User: Which surface of the target, a bacterial DUF4254 domain-containing protein, does this minibinder cover?

Target: MAQMLTTETLGALIDKLAIVDLKLWHCQELLFGRADVPPSERQELEAKNTSLLSQRAHLIETIDRWIAQAIEDPSALVITSPQNKLYGRFRTDVEL

Starting binder: SNSSLSSEQKKLLEEMKEDLERNIAKLEELKKKNSNPEEREQIEELIERLKDLVKKIQARLDS

Co-folded model of the target and the binder:
Amino acid sequence: MAQMLTTETLGALIDKLAIVDLKLWHCQELLFGRADVPPSERQELEAKNTSLLSQRAHLIETIDRWIAQAIEDPSALVITSPQNKLYGRFRTDVEL
Amino acid sequence: SNSSLSSEQKKLLEEMKEDLERNIAKLEELKKKNSNPEEREQIEELIERLKDLVKKIQARLDS
Repeated sequence: MAQMLTTETLGALIDKLAIVDLKLWHCQELLFGRADVPPSERQELEAKNTSLLSQRAHLIETIDRWIAQAIEDPSALVITSPQNKLYGRFRTDVEL
Repeated sequence: SNSSLSSEQKKLLEEMKEDLERNIAKLEELKKKNSNPEEREQIEELIERLKDLVKKIQARLDS
């Protein structure tokens, strides 16, 4: 079965990276921005931090490959989906 | 209002910023090679979203 390098557009990948980075930032604030983090909560947050770092590394690699491939063959991939109706992409699901 | 950053937090935020800046540079290169005005505008929008995130990260590093 032939596969595209990714089934996602560049815009979708960038949106995911932004979300992961915001989650990492929030996780770091909860770990290091508070004085009295209970040990069990610290353990949970550190596990989430590790998972988010792994997701981030994968996204960065995927984006790098996407862009490199697009530079080599500009007609090969879609920059944004024709169905790029992005709802709340400046917000996660909490108003700041 | 913000607590001081630990060395681990500072290192992470700096790495996030550097990665985002590298992605911005790659997107600028992609935009430069794309002659479709609509696609160029879409790439520019993505660039601006990343620049906004970089600004937020830098503000935290400076605090």

Expert: Its two helices cover a largely helical face, where the target's nonpolar Leu10, Ile14, Trp25, Ile67 and Ile71 lie among charged groups such as Asp15, Arg56 and Asp64. Every structure and binding outcome here is computed, not measured.

User: The first step is p.Gln42Tyr/p.Ile43Ala, in binder helix 2. Gln42 hydrogen-bonds to target Thr80, and Ile43 rests against target Ile79. What happens?

Expert: By the model, the variant is less likely to bind, so the starting design remains the baseline. No reliable pose emerges. Tyrosine may fit poorly, or alanine may leave a gap.

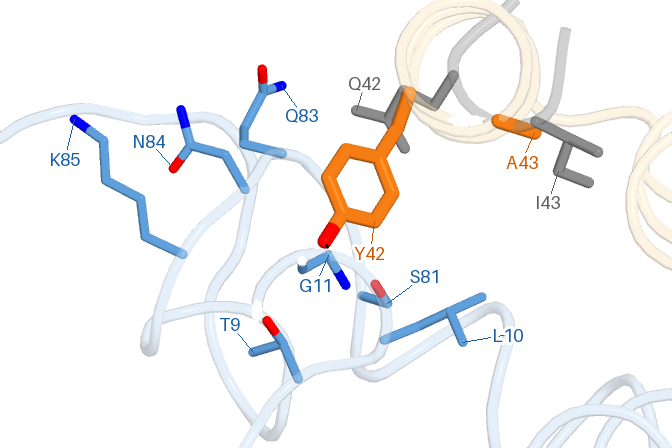
Binder p.Gln42Tyr/p.Ile43Ala near target Leu10, Ser81 and Lys85, with old side chains gray, new ones orange and target residues blue. Throughout, dashed lines are the polar contacts of just the one model drawn; some don't hold up in repeat predictions, and the text doesn't count them.

User: What about p.Leu20Met/p.Lys26Arg/p.Lys56Glu? Leu20 grazes target Leu17 and Asp21, Lys26 pairs with target Asp64 and touches Ile67, and Lys56 lies against target Trp25.

Expert: Predicted binding becomes less likely, and the baseline stays. The model cannot place this variant with confidence, so contacts do not reveal which substitution is responsible.

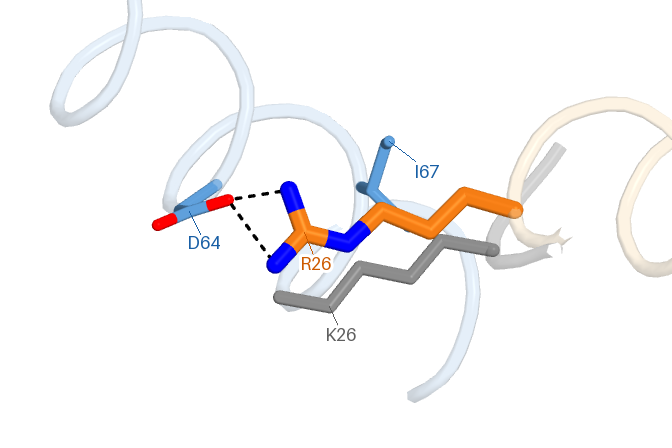
Binder p.Lys26Arg beside target Asp64 and Ile67.

User: And p.Glu15Asp/p.Gln42Asp/p.Arg49Lys? Glu15 skims target Arg56, Gln42 bonds to target Thr80, and Arg49 forms a salt bridge with target Asp15 while sitting near target Arg89.

Expert: This design is far more likely to bind, by the model, and becomes the baseline. Asp42 keeps the hydrogen bond, touches target Ile79 and adds a salt bridge to target Lys85. Lys49 holds target Asp15 without the close approach to Arg89, while binder Asp15 still only skims Arg56. Better charge matching plausibly outweighs lost contacts at binder Met16 and Leu46, though no single substitution can take the credit.

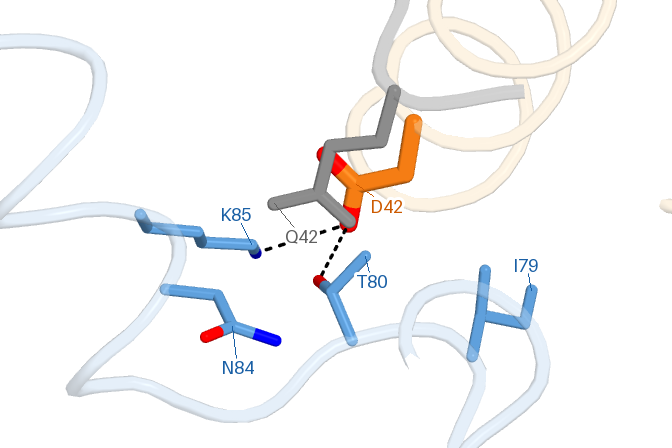
Binder p.Gln42Asp with target Ile79, Thr80 and Lys85.

User: In helix 1, Asp19 makes a salt bridge with target Arg56 and contacts Ile60. How does p.Asp19Asn fare?

Expert: The model rates it more likely to bind, and it is carried forward. Asn19 keeps the Ile60 contact, and in a shifted pose binder Asp15 takes over the bridge. Binder Leu12 and Leu30 gain target Trp25 and Tyr87 respectively, although some contacts go, including the Thr80 hydrogen bond. Perhaps one acidic partner suits Arg56 better than two neighboring ones.

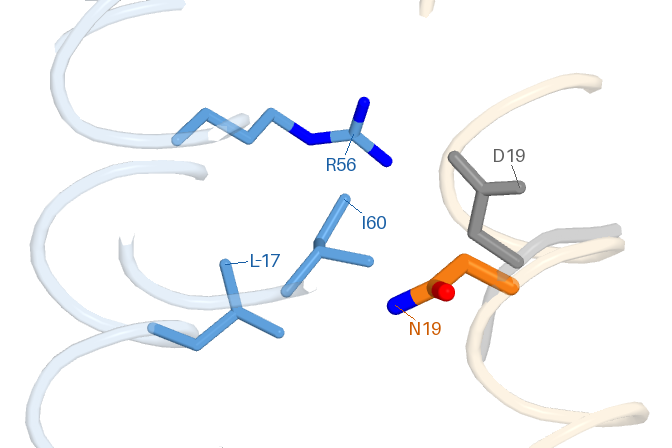
Binder p.Asp19Asn with target Leu17, Arg56 and Ile60.

User: What of p.Gln9Phe/p.Arg60Met? On this baseline, Gln9 touches target Trp25 and Arg60 touches target Leu96.

Expert: Binding is much less likely in the prediction, and neither substitution is kept. With no dependable pose, the added bulk and the lost charge are both possible causes.

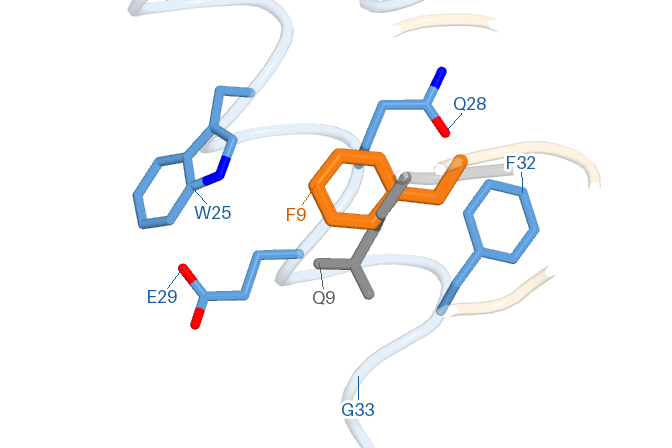
Binder p.Gln9Phe near target Trp25, Gln28 and Phe32.

User: How about p.Leu12Ile/p.Lys26His/p.Glu29Val, all in helix 1? Leu12 meets target Leu24, Trp25 and Gln28, Lys26 meets target Asp64 and Ile67, and Glu29 meets target Ile71.

Expert: The model finds this far less likely to bind, so the baseline stands. The pose moves: Ile12 loses Trp25, His26 loses the salt bridge, and Val29 hardly reaches Ile71. New contacts at binder Gln9 and Met16 apparently cannot compensate. Histidine is short and mostly neutral, and beta-branched residues tend to suit helices poorly, so each could contribute.

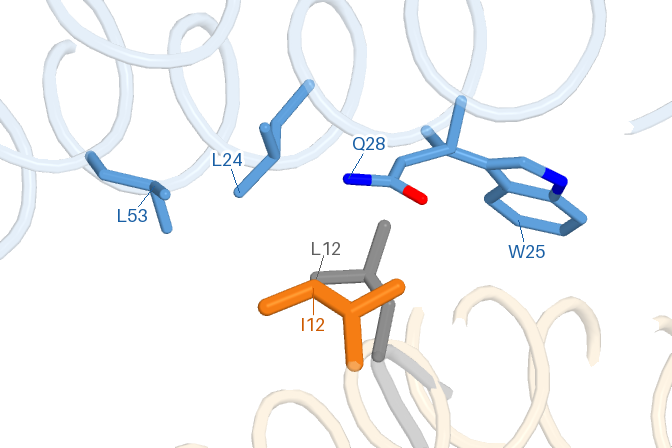
Binder p.Leu12Ile among target Leu24, Trp25 and Gln28.

User: And p.Gln9Phe/p.Met16Tyr, where Gln9 contacts target Trp25 and Met16 lies against target Asp21?

Expert: The pair is much less likely to bind, by the model, and is dropped. Its placement is uncertain, but the aromatic rings may crowd this side of helix 1.

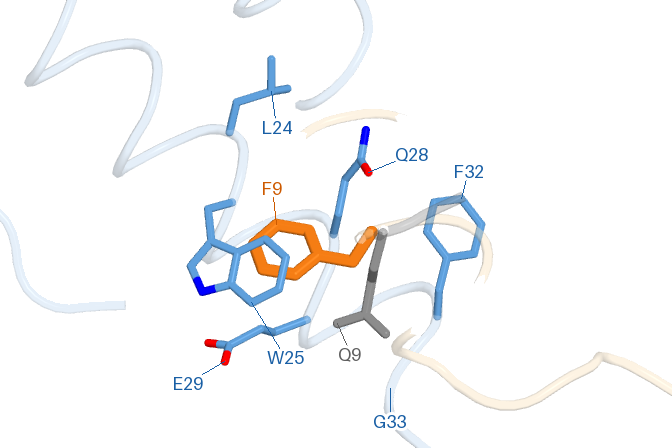
Binder p.Gln9Phe, overlaid on the earlier design's pose, near target Trp25, Glu29 and Phe32.

User: What does p.Lys26Arg/p.Leu46Ile do? Lys26 engages target Asp64 and Ile67, and Leu46 touches target Leu10 and Phe90.

Expert: Predicted binding is about as likely as before, and the baseline is unchanged. Arg26 keeps both partners and adds a hydrogen bond to the Asp64 backbone, while Ile46 trades Phe90 for target Tyr87. Preserving charge and nonpolar character probably explains the tolerance.

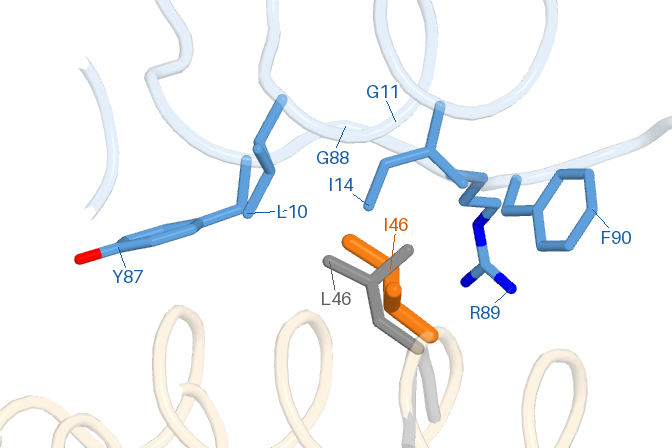
Binder p.Leu46Ile with target Leu10, Tyr87 and Phe90.

User: Binder Ser7, in helix 1, has no persistent target contact. What about p.Ser7Pro?

Expert: The model sees it as about equally likely to bind, so serine stays. Proline finds no steady partner either, and is probably tolerated because it sits where the helix begins.

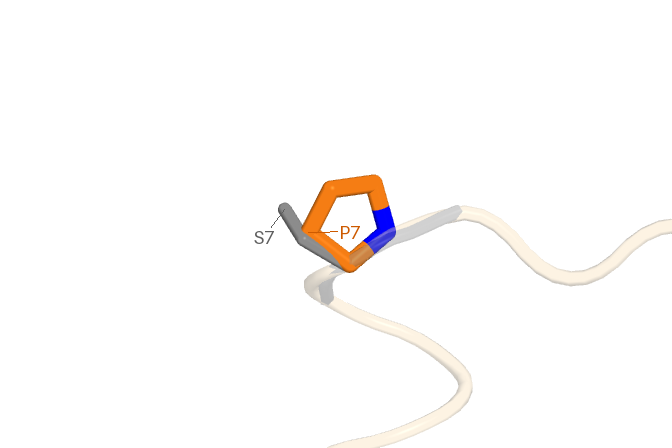
Binder p.Ser7Pro, with no target residue close enough to draw.

User: And p.Leu30Lys? Leu30, in helix 1, sits against target Ala70, Ile71 and Tyr87.

Expert: That makes binding far less likely, by the model, and leucine is retained. No trustworthy pose results, plausibly because a charge is costly to bury in such a nonpolar patch.

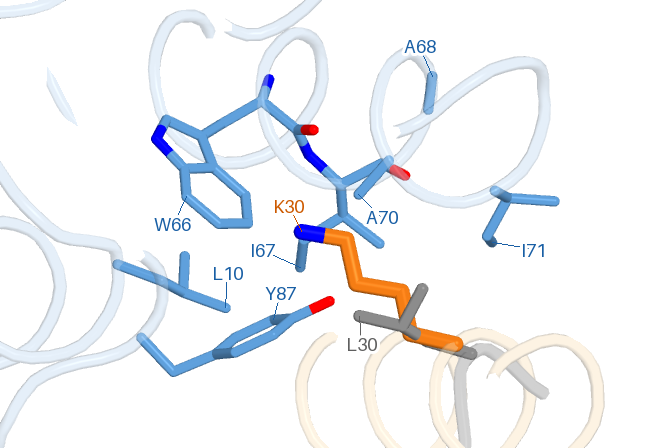
Binder p.Leu30Lys, overlaid on the earlier design's pose, near target Ala70, Ile71 and Tyr87.

User: In p.Arg22Met/p.Arg60Phe, Arg22 starts out paired with target Asp64, and Arg60 touches target Leu96. What follows?

Expert: The variant is predicted to be much less likely to bind and is set aside. Its position is unresolved. Methionine cannot form the salt bridge, but that loss is not separated from the other substitution.

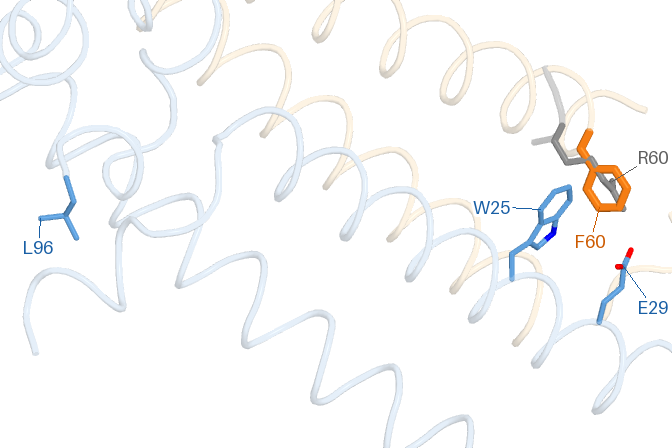
Binder p.Arg60Phe near target Trp25, Glu29 and Leu96.

User: How does p.Glu29Gln/p.Asp42Ala compare? Binder Glu29 contacts target Ile71, and Asp42 now contacts target Tyr87.

Expert: It comes out far less likely to bind in the model, leaving the baseline in place. Gln29 still reaches Ile71, but Ala42 meets target Thr80 instead, and binder Leu30, Glu39 and Ile43 also lose Tyr87. Leu30 and Ile43 pick up target Ile79. This rearrangement points toward position 42 without isolating it.

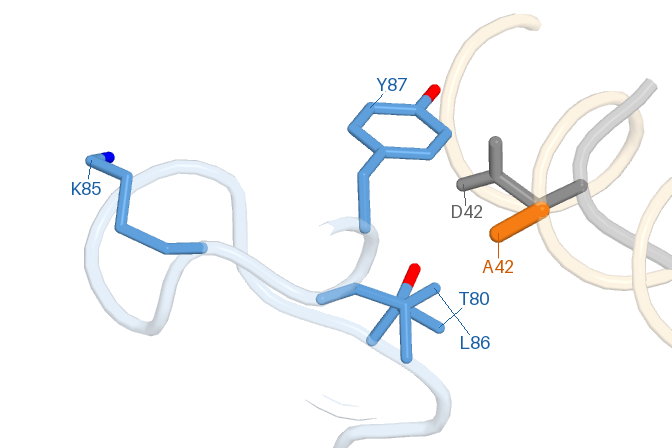
Binder p.Asp42Ala with target Thr80, Lys85 and Tyr87.

User: What about p.Glu8Pro/p.Met16Leu/p.Glu39Asp? The old residues touch target Phe32, Asp21 and Tyr87, respectively.

Expert: By the model, binding is far less likely, and none is adopted. There is no reliable structure to explain why, though branched leucine may not fit where flexible methionine does.

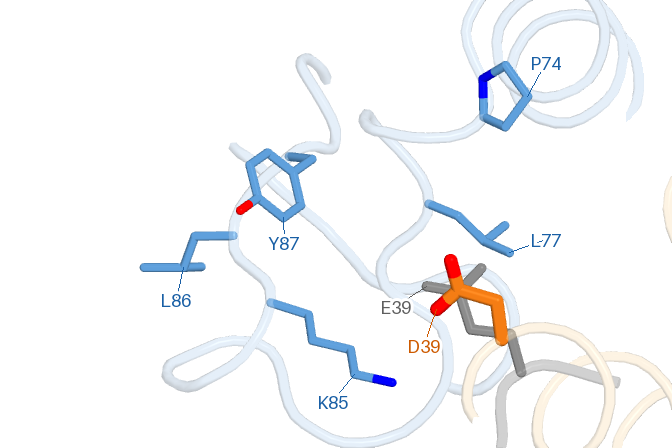
Binder p.Glu39Asp near target Pro74, Leu77 and Tyr87.

User: And p.Met16Tyr alone, replacing the methionine beside target Asp21?

Expert: It is much less likely to bind, the model predicts, so methionine stays. The binder has no convincing placement, perhaps because the rigid ring lacks room. This substitution could by itself account for the earlier result with p.Gln9Phe/p.Met16Tyr.

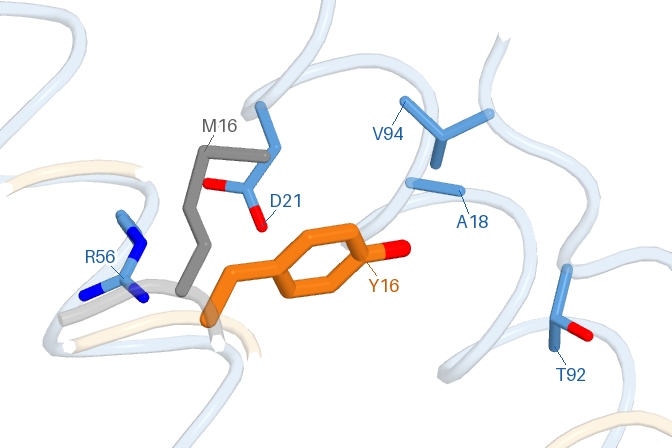
Binder p.Met16Tyr near target Ala18, Asp21 and Arg56.

User: Binder Lys49 currently touches target Phe90. What does the reversal p.Lys49Arg do?

Expert: It leaves the design less likely to bind, by the model, and lysine is kept. Arg49 retains Phe90 and bridges to target Asp15, but binder Glu45 loses its bridge to target Arg89, and binder Leu46 loses Phe90. The larger charged group may disturb its neighbors more than its own bridge repays.

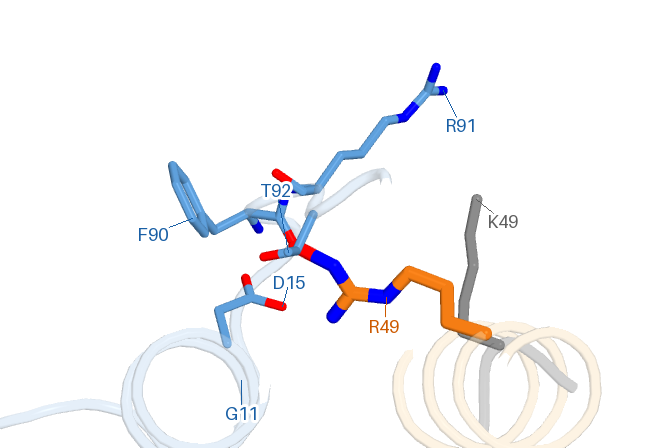
Binder p.Lys49Arg with target Asp15, Phe90 and Arg91.

User: How about p.Leu5Phe/p.Leu12Ile? Leu5, in the binder's opening loop, touches target Trp25, and Leu12 meets target Leu24, Trp25 and Gln28.

Expert: The prediction is that binding becomes far less likely, so the baseline holds. No clear pose emerges. Both steps containing Ile12 fare badly, which casts suspicion on it, but it is never tried alone.

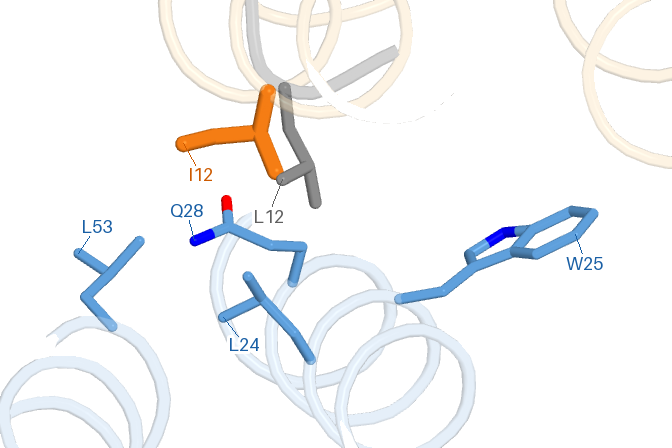
Binder p.Leu12Ile beside target Leu24, Trp25 and Gln28.

User: And p.Gln9Leu/p.Leu53Phe? Gln9 touches target Trp25, and binder Leu53, in helix 2, touches target Val94.

Expert: Together they make binding more likely, by the model, giving a new baseline. In a shifted pose, Leu9 meets target Glu29, and Phe53 nestles against target Ala18, Asp21, Leu22 and Trp25. Binder Met16 gains target Leu24 and Trp25, and Lys49 regains target Asp15, while Leu12 leaves Trp25 and contacts with target Tyr87 are lost. The ring plausibly fills this helical surface better, although either substitution may contribute.

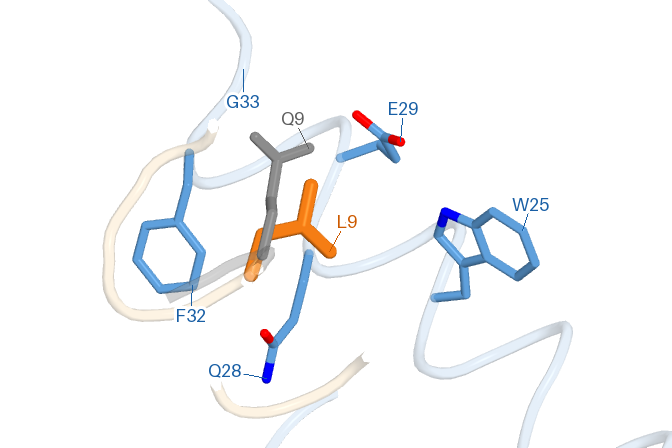
Binder p.Gln9Leu with target Trp25, Glu29 and Phe32.

User: Binder Glu39, in helix 2, now rests against target Val78. What about p.Glu39Ala?

Expert: The modelled likelihood of binding stays about the same, and so the baseline keeps glutamate. Ala39 has no lasting contact, suggesting that the Val78 contact matters little.

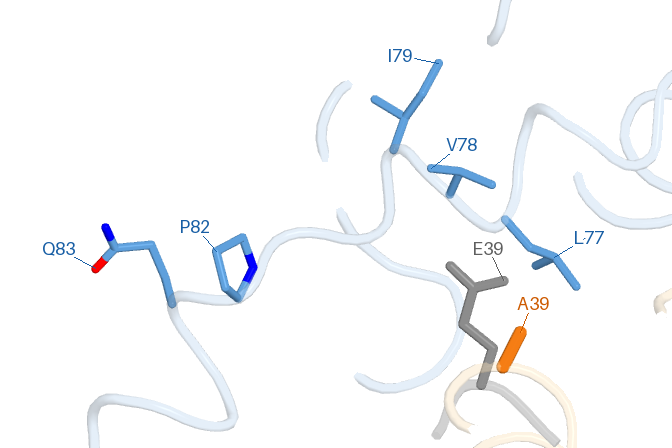
Binder p.Glu39Ala near target Val78, Ile79 and Pro82.

User: Which design is best overall, and what does this target want?

Expert: The best carries p.Gln9Leu/p.Glu15Asp/p.Asp19Asn/p.Gln42Asp/p.Arg49Lys/p.Leu53Phe. By the model, it is far more likely to bind than the starting design, and its interface is confidently predicted.

Its sequence: SNSSLSSELKKLLEDMKENLERNIAKLEELKKKNSNPEEREDIEELIEKLKDFVKKIQARLDS

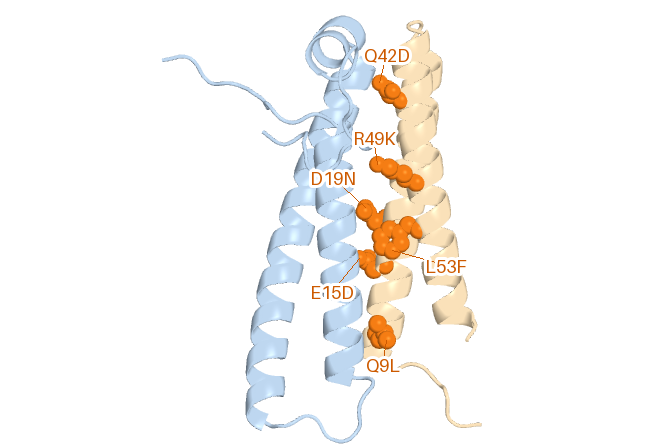
The whole final complex, with the target pale blue, the binder pale orange and side chains that differ from the start as orange spheres.

The predictions favor nonpolar side chains along both binder helices: flexible Met16 and aromatic Phe53 around target Trp25, Leu9 and Leu12 nearby, Leu30 against target Ala70 and Ile71, and an aliphatic residue at position 46 against target Leu10.

Around these they favor complementary charges. Binder Asp15 pairs with target Arg56, Arg22 and Lys26 with target Asp64, Asp42 with target Arg89, Lys49 with target Asp15, and Arg60 with target Glu29. Neutral asparagine is preferred to aspartate at binder position 19.

Single substitutions argue against tyrosine at binder position 16, lysine at 30 and arginine at 49. Phenylalanine at 9, isoleucine at 12, alanine at 42 and removing the positive charge at 22, 26 or 60 also look unfavorable, though that evidence comes only from combined substitutions.